Shaping an antibody interface against FaeA-like protein

The surface of FaeA-like protein covered by this antibody Fv comprised two helices and the loops around them. Aspartates and glutamates made much of it acidic, with hydrophobic side chains and a few basic ones among them. All structures and binding effects described here were computed, and none was measured.

Target sequence: MGEDSKPGPTPRVSDDEIIDLFRDTDDPVLSTAEVAEQVPLKRRATYNRLRSLADEGRLESKQIGGRNTVWWLAESEKLQPQSFVE

Starting antibody: VH: QVQLQESGPGLVKPSETLSLTCTVSGYSISGGYAWGWIRQPPGKGLEWIGSINRSRSTYYNPSLKTRVTISVDTSKNQFSLKLSSVTAADTAVYYCARLTRGLGLRRRRGEKPTDIWGQGTMVTVSS VL: QSALTQPPSASGSPGQSVTISCTGTSSDDETWKFISWYQQHPGKAPKLMIYEVSKRASGVPDRFSGSKSGNTASLTVSGLQAEDEADYYCSSRLFLDTYVFGGGTKLTVL

Predicted starting complex, target first:
């Protein structure tokens, strides 16, 4: 594998990649645990990244009981209708 | 019965662009997963080239990134590979694949990942 | 050079167990939680056998097992059968839809 560019050791996953996860899901929301299953981060780190994205207005969140939080795309991050011939 | 089939020229001249298309049947490419291209030079190992997802985000092997473009045409249920400025080192069997990502409720409810691969197409780079 | 290193070959007799290793260059455990194993017979496309280190893909018999210790993943094939003779590749999903393959191991059944 070439070395033109490699993922930085910090972070191991970019914010745009996390947002992309939400664009790809069939589910209306994702829990912190569900995101953590799909990214190279532990649950606490996953929560902190999702909270940061929500604080920046890229995700919305709701605490749904106990310490459970669900997350979803802010309206500004949802895909817009466009040509699919890219 | 999801099927993927590679198509495109089997012979490409050096310095030109290798262009392949993967036609997907039995599943909409807008339905999720990572849609990838993988190649294997004769007698050698597998090399991931790149992937595209249903949101049109592309991810490329850093060693090829400057020469690779992957795109999707949802109206034809196809995704495509272009590899520019080819040399003999690009001679390989090229596979398209639906690479599994377990996301959301479907994954959580016990659905197992299933890769679906095309049969592969040999592309030779030669004068 | 791949970020995943495999021995070029392995062998065993019918009925025995064989273990194939796959060592990642990063020591960070979270980097390698998405290790997969593929089997490839000559002239065929690769088949997914193991995903997320130790989970079997659909239809894969339980004599195929995966594990990881530190940055080394292992595929163990127990009760070795003639049809297990194939090339085996480890692979990792690194960043959501970013992938890497190991160099492959040719398994010979003696």
């Amino acid at each position: 594998m070439g070395e033109d560019s490699k993922p930085g050791p910090t972070p191991r996953v970019s914010d745009d990649e996390i947002i992309d996860l939400f664009r790809d899901t069939d589910d209306p929301v994702l829990s912190t645990a569900e995101v953590a299953e799909q990214v190279p981060l532990k649950r606490r780190a996953t929560y902190n990244r999702l909270r940061s994205l929500a604080d920046e207005g890229r995700l919305e969140s709701k605490q749904i009981g106990g310490r459970n939080t669900v997350w979803w795309l802010a309206e500004s991050e949802k895909l817009q209708p466009q040509s699919f011939v890219e | 019965q999801v099927q993927l089939q590679e198509s495109g020229p089997g012979l490409v001249k050096p310095s030109e662009t290798l262009s392949l298309t993967c036609t997907v049947s039995g599943y909409s490419i807008s339905g999720g997963y990572a849609w990838g291209w993988i190649r294997q030079p004769p007698g050698k190992g597998l090399e991931w080239i790149g992937s595209i997802n249903r949101s049109r985000s592309t991810y490329y092997n850093p060693s090829l990134k400057t020469r690779v473009t992957i795109s999707v045409d949802t109206s034809k249920n196809q995704f495509s590979l272009k590899l520019s400025s080819v040399t003999a080192a690009d001679t390989a069997v090229y596979y398209c694949a639906r690479l599994t990502r377990g996301l959301g409720l479907r994954r959580r409810r016990g659905e197992k990942p299933t890769d679906i691969w095309g049969q592969g197409t040999m592309v030779t780079v030669s004068s | 050079q791949s970020a995943l290193t495999q021995p070029p070959s392995a062998s065993g007799s019918p009925g025995q167990s064989v273990t194939i290793s796959c060592t990642g260059t990063s020591s960070d455990d979270e980097t390698w939680k998405f290790i997969s194993w593929y089997q490839q017979h000559p002239g065929k496309a690769p088949k997914l056998m193991i995903y997320e280190v130790s989970k079997r893909a659909s239809g894969v018999p339980d004599r195929f097992s995966g594990s990881k210790s530190g940055n080394t993943a292992s595929l163990t094939v127990s009760g070795l059968q003639a049809e297990d003779e194939a090339d085996y590749y480890c692979s990792s999903r690194l960043f959501l839809d970013t992938y890497v393959f190991g160099g492959g191991t040719k398994l010979t059944v003696l």

Numbering runs sequentially along each chain, not by an antibody scheme. In the starting model, heavy CDR-H2 met target Asp20, Asp24 and Asp26, while light CDR-L1 and CDR-L3 covered target Arg12, Glu17 and the stretch from Ala36 to Lys42. Each design was built on, and compared with, the best one so far, called the template.

1. Light T31E/L96Y improved predicted binding. Light Thr31 had only grazed target Arg12, whereas glutamate packed against it and formed a salt bridge. Light Leu96 had rested on target Asp20 and Leu21, and tyrosine instead hydrogen-bonded to target Asp24. Either new polar pairing could have helped, and both substitutions entered the template.

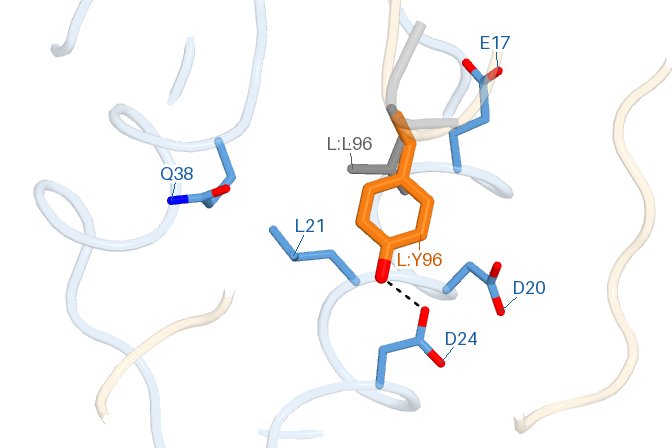
Light L96Y near target Glu17, Asp20, Leu21 and Asp24, with the old side chain gray, the new one orange and target residues blue. Only one of the repeated predictions is pictured each time, with dashes for its possible hydrogen bonds; the description keeps to bonds found in a majority of the models.

2. The heavy N53D/S57F variant fell far below the template in predicted binding. Heavy Asn53 and Ser57 had both hydrogen-bonded to target Asp20, and the variant could not be placed reliably. An acid beside an acidic patch, or a bulky ring replacing a hydroxyl, may have been responsible.

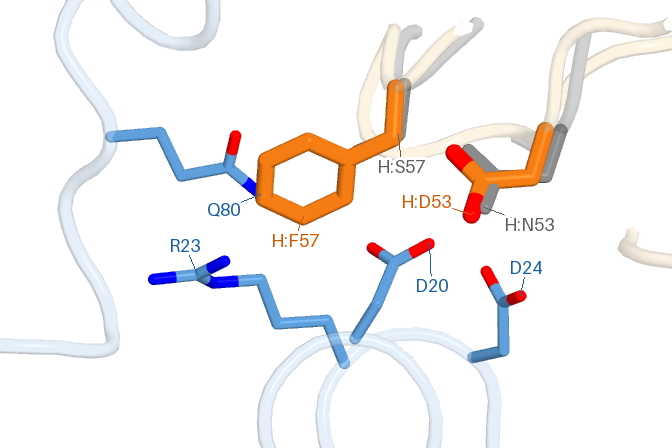
Heavy N53D/S57F, overlaid on the template's pose, near target Asp20, Arg23 and Asp24.

3. With heavy S55V/light E30R, modelled target engagement was comparable to the template's. Heavy Ser55 had hydrogen-bonded to target Asp20, whereas valine lay against target Asp16, Glu17 and Asp20. Light Glu30 had rested on target Pro40, Leu41 and Lys42, while arginine bonded to the backbone of target Ala36, Val39 and Leu41. The pose shifted, gains apparently offset losses, and the template was kept.

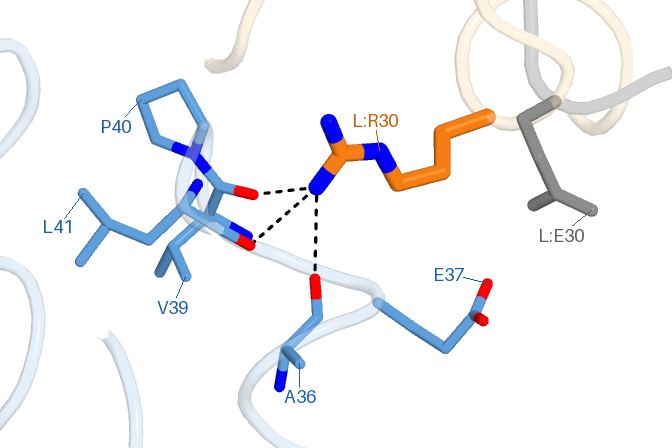
Light E30R near target Ala36, Val39 and Leu41, with the template overlaid on the new pose.

4. Light E30V versus the template gave a large predicted advantage to the template. Light Glu30 had lain along target Pro40, Leu41 and Lys42, but no dependable pose emerged with valine, so the contacts left the drop unexplained.

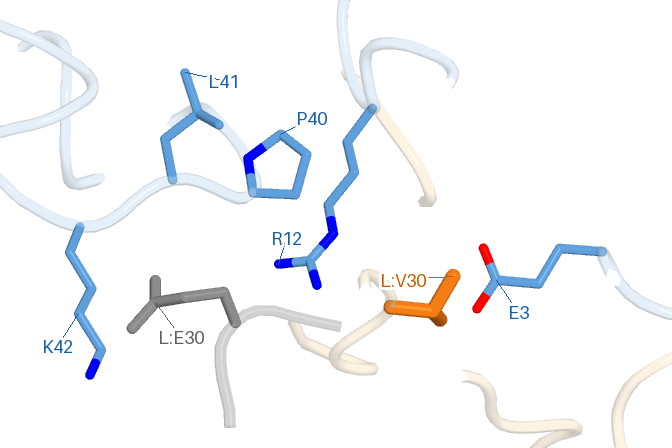
Light E30V, overlaid on the template's pose, near target Arg12, Pro40, Leu41 and Lys42.

5. Under heavy R54Y/light R93K, predicted binding was worse. Heavy Arg54 had bonded to the backbone of target Asp24 and Thr25 and formed a salt bridge with Asp26. In a shifted pose, tyrosine reached the target Arg23 backbone but had no charge to offer, a plausible cost. Light Arg93 had only brushed target Gln38, and lysine found no lasting contact.

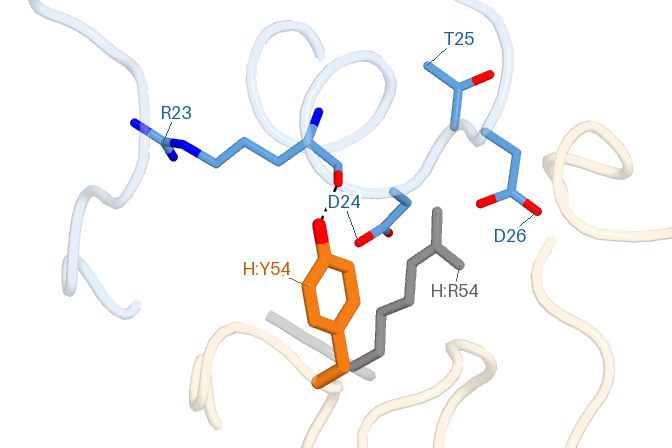
Heavy R54Y beside target Arg23, Asp24, Thr25 and Asp26.

6. Heavy N53Y/light E30L weakened predicted binding. Heavy Tyr53 lost the asparagine's hydrogen bond to target Asp20 and scarcely reached Asp24. Light Leu30 retained the glutamate's packing partners and added target Arg12. The pose moved and heavy Arg54 lost its salt bridge, suggesting that the ring had unsettled CDR-H2.

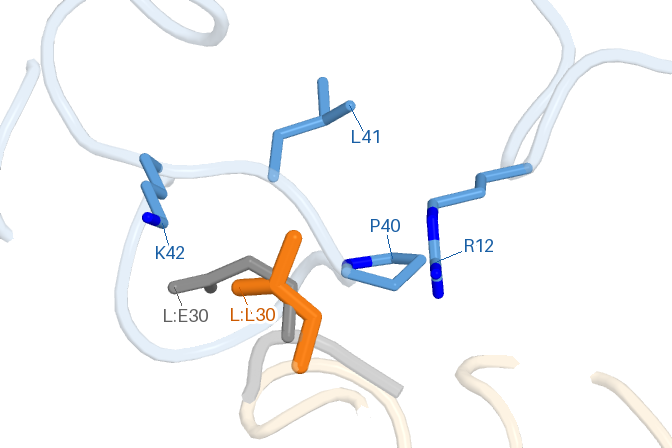
Light E30L beside target Arg12, Pro40, Leu41 and Lys42.

7. The light L94F variant paralleled the template in computed binding and was not kept. Leucine and phenylalanine alike only skimmed target Arg12 and Pro40, so the larger CDR-L3 side chain apparently found little more to cover.

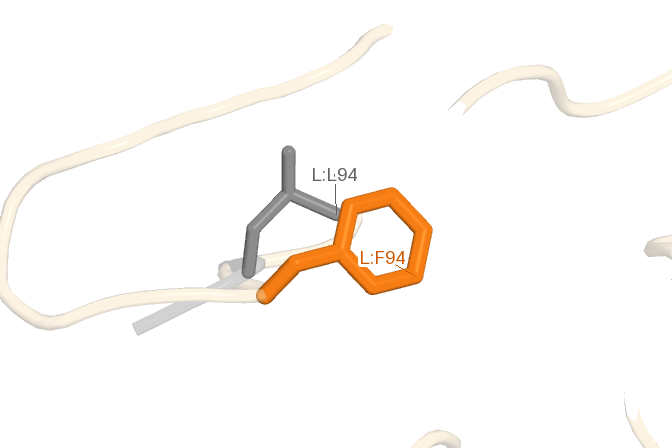
Light L94F, with no target residue near enough to be drawn.

8. With heavy R54K/R101N, predicted engagement was reduced. Heavy Lys54 still bonded to the target Asp24 backbone, but lost the bond to Thr25 and the salt bridge to Asp26. Heavy position 101 had no consistent contact before or after. Arginine's branched, hydrogen-bonding head may have mattered at position 54 beyond its charge, although the two substitutions were not separated.

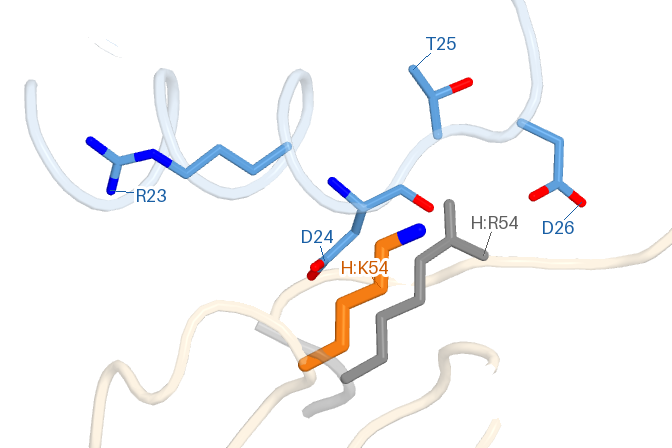
Heavy R54K beside target Asp24, Thr25 and Asp26.

9. Between light E31Q/F95Y and the template, the predicted advantage went to the template. Neutral light Gln31 gave up the salt bridge to target Arg12. Light Phe95 had packed against target Val13 and Glu17, whereas tyrosine lay against Arg12 in a shifted pose. Either the lost charge or the added hydroxyl could have been costly.

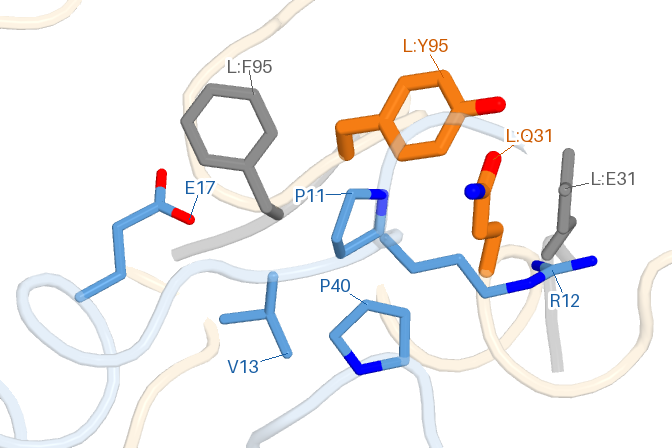
Light E31Q/F95Y near target Arg12, Val13, Glu17 and Pro40.

10. Under light D97S, predicted binding was better. Light Asp97 in CDR-L3 had held a negative charge close to target Asp20 and Asp24. Serine hydrogen-bonded to target Glu17, and neighbouring light Leu94 and Phe95 gained packing. Relief of repulsion probably helped the loop settle, and this design became the template.

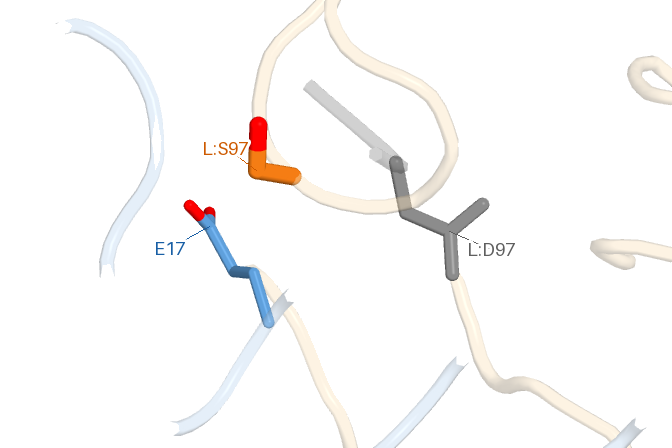
Light D97S beside target Glu17.

11. Heavy R54Y/Y59F greatly weakened predicted binding. Heavy Tyr54 still leaned on target Asp24, but without the arginine's backbone bond or its salt bridge to Asp26. Heavy Phe59 lacked the hydroxyl that had bonded to target Asp20, and no longer packed against Glu17. Removing both polar anchors together probably explained the size of the loss.

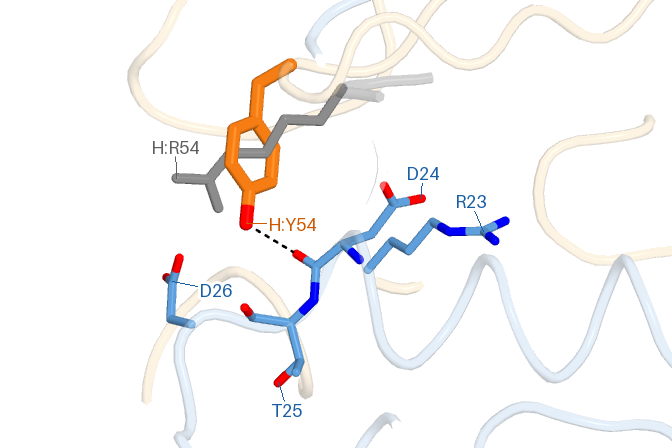
Heavy R54Y near target Arg23, Asp24 and Asp26.

12. The heavy L103T/light K33R variant roughly matched the template in predicted binding and was set aside. Heavy Leu103 had packed against target Leu30 and Gln38, while the smaller threonine hardly reached the surface. Light Arg33 preserved the lysine's bonds to the backbone of target Ala36 and Val39, though not Leu41. New packing of heavy Leu105 on target Thr25 may have compensated.

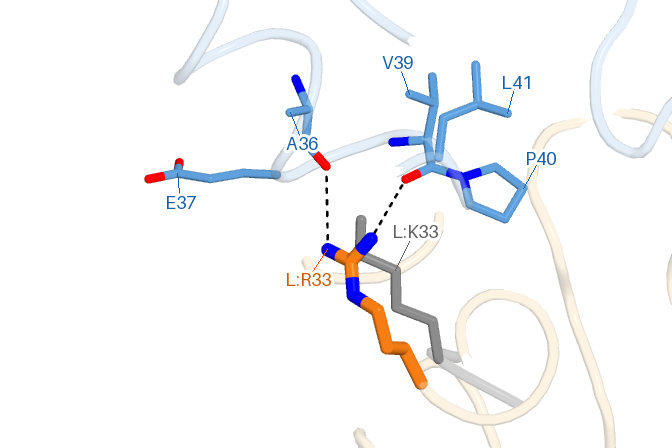
Light K33R beside target Ala36, Val39 and Leu41.

13. With heavy Y59S/G104S, modelled engagement was lower than the template's. Heavy Ser59 seemed too short to reproduce tyrosine's packing on target Glu17 and bond to Asp20. Heavy position 104 stayed marginal, moving from target Thr25 and Asp26 toward Gln38, so the lost tyrosine was the likelier cause.

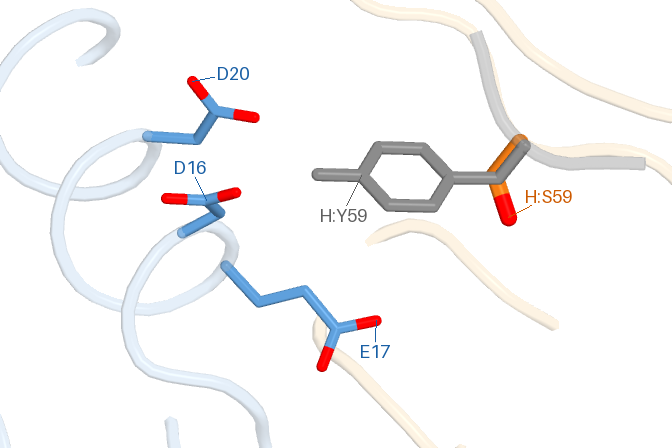
Heavy Y59S near target Asp16, Glu17 and Asp20.

14. Setting heavy S55L against the template gave the template a wide predicted lead. Heavy Ser55 had sat against target Arg23, its backbone bonded to target Asp24. The leucine variant had no trustworthy pose, perhaps because a longer side chain crowded this close approach.

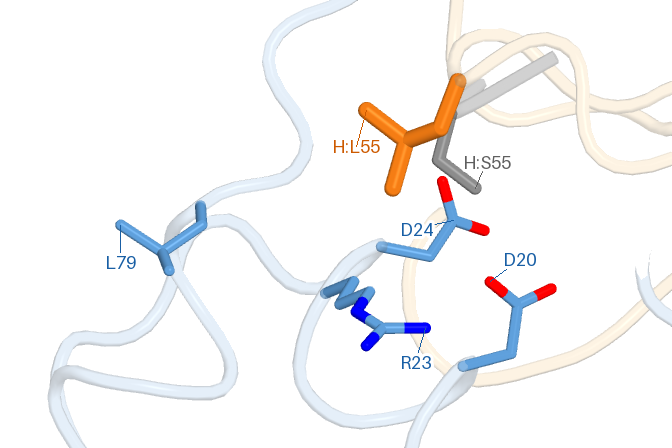
Heavy S55L near target Asp20, Arg23, Asp24 and Leu79.

15. Under heavy N53L/light E30V, predicted binding was better, and both substitutions joined the template. Heavy Leu53 exchanged the asparagine's hydrogen bond to target Asp24 for packing on Asp20. Light Val30 kept target Pro40 and Leu41 and traded Lys42 for Arg12. As the pose shifted, heavy Arg54 gained a bond to the target Arg23 backbone. Light E30V alone had fared very poorly in design 4, so its effect apparently depended on context, here including heavy Leu53 and light Ser97.

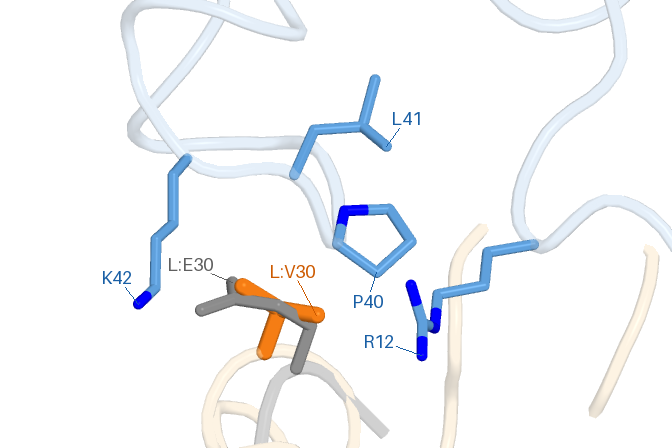
Light E30V beside target Arg12, Pro40, Leu41 and Lys42.

16. Heavy G104H had no clear effect on predicted binding and was not retained. Glycine had grazed target Gln38, while histidine packed against target Glu37. Heavy Leu105 lost its contact with target Thr25, suggesting an even trade within CDR-H3.

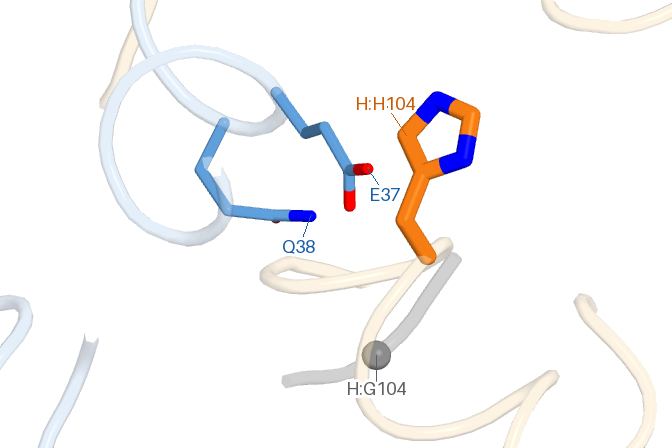
Heavy G104H near target Glu37 and Gln38, with the template overlaid on the new pose.

17. The heavy S55Y variant underperformed the template in predicted binding. Tyrosine kept the serine's packing on target Arg23 but lost its hydrogen bond to Asp20, and heavy Arg54 released the target Thr25 backbone. The ring probably fitted poorly where a short hydroxyl side chain had served.

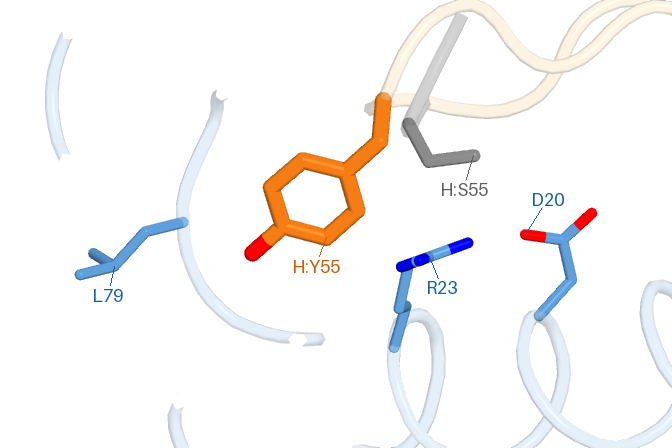
Heavy S55Y near target Asp20, Arg23 and Leu79.

Design 15 was the best overall, carrying heavy N53L and light E30V/T31E/L96Y/D97S. Its predicted binding was far better than the starting antibody's, with moderate confidence in the modelled interface.

Final antibody: VH: QVQLQESGPGLVKPSETLSLTCTVSGYSISGGYAWGWIRQPPGKGLEWIGSILRSRSTYYNPSLKTRVTISVDTSKNQFSLKLSSVTAADTAVYYCARLTRGLGLRRRRGEKPTDIWGQGTMVTVSS VL: QSALTQPPSASGSPGQSVTISCTGTSSDDVEWKFISWYQQHPGKAPKLMIYEVSKRASGVPDRFSGSKSGNTASLTVSGLQAEDEADYYCSSRLFYSTYVFGGGTKLTVL

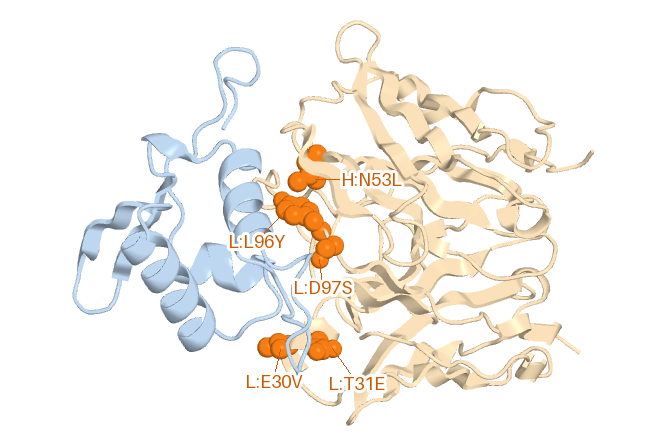
The final complex, with the target pale blue, the antibody pale orange and side chains that differ from the start as orange spheres.

Against target Asp20, Asp24 and Asp26, the predictions favored arginine at heavy 54, small hydroxyl side chains at heavy 55 and 57, and tyrosine at heavy 59. On the light chain they favored acids at 28 and 31 facing target Arg12, a basic hydrogen-bond donor at 33 for the target backbone, phenylalanine at 95 for hydrophobic packing, and Tyr96 and Ser97 beside target Glu17. Heavy Leu53 and light Val30 were favored as a pair. Many of these preferences rested on paired substitutions or on contacts alone. The predictions argued against placing negative charge near the target's aspartates, putting large side chains at heavy 55, and stripping the polar anchors from heavy 54 and 59.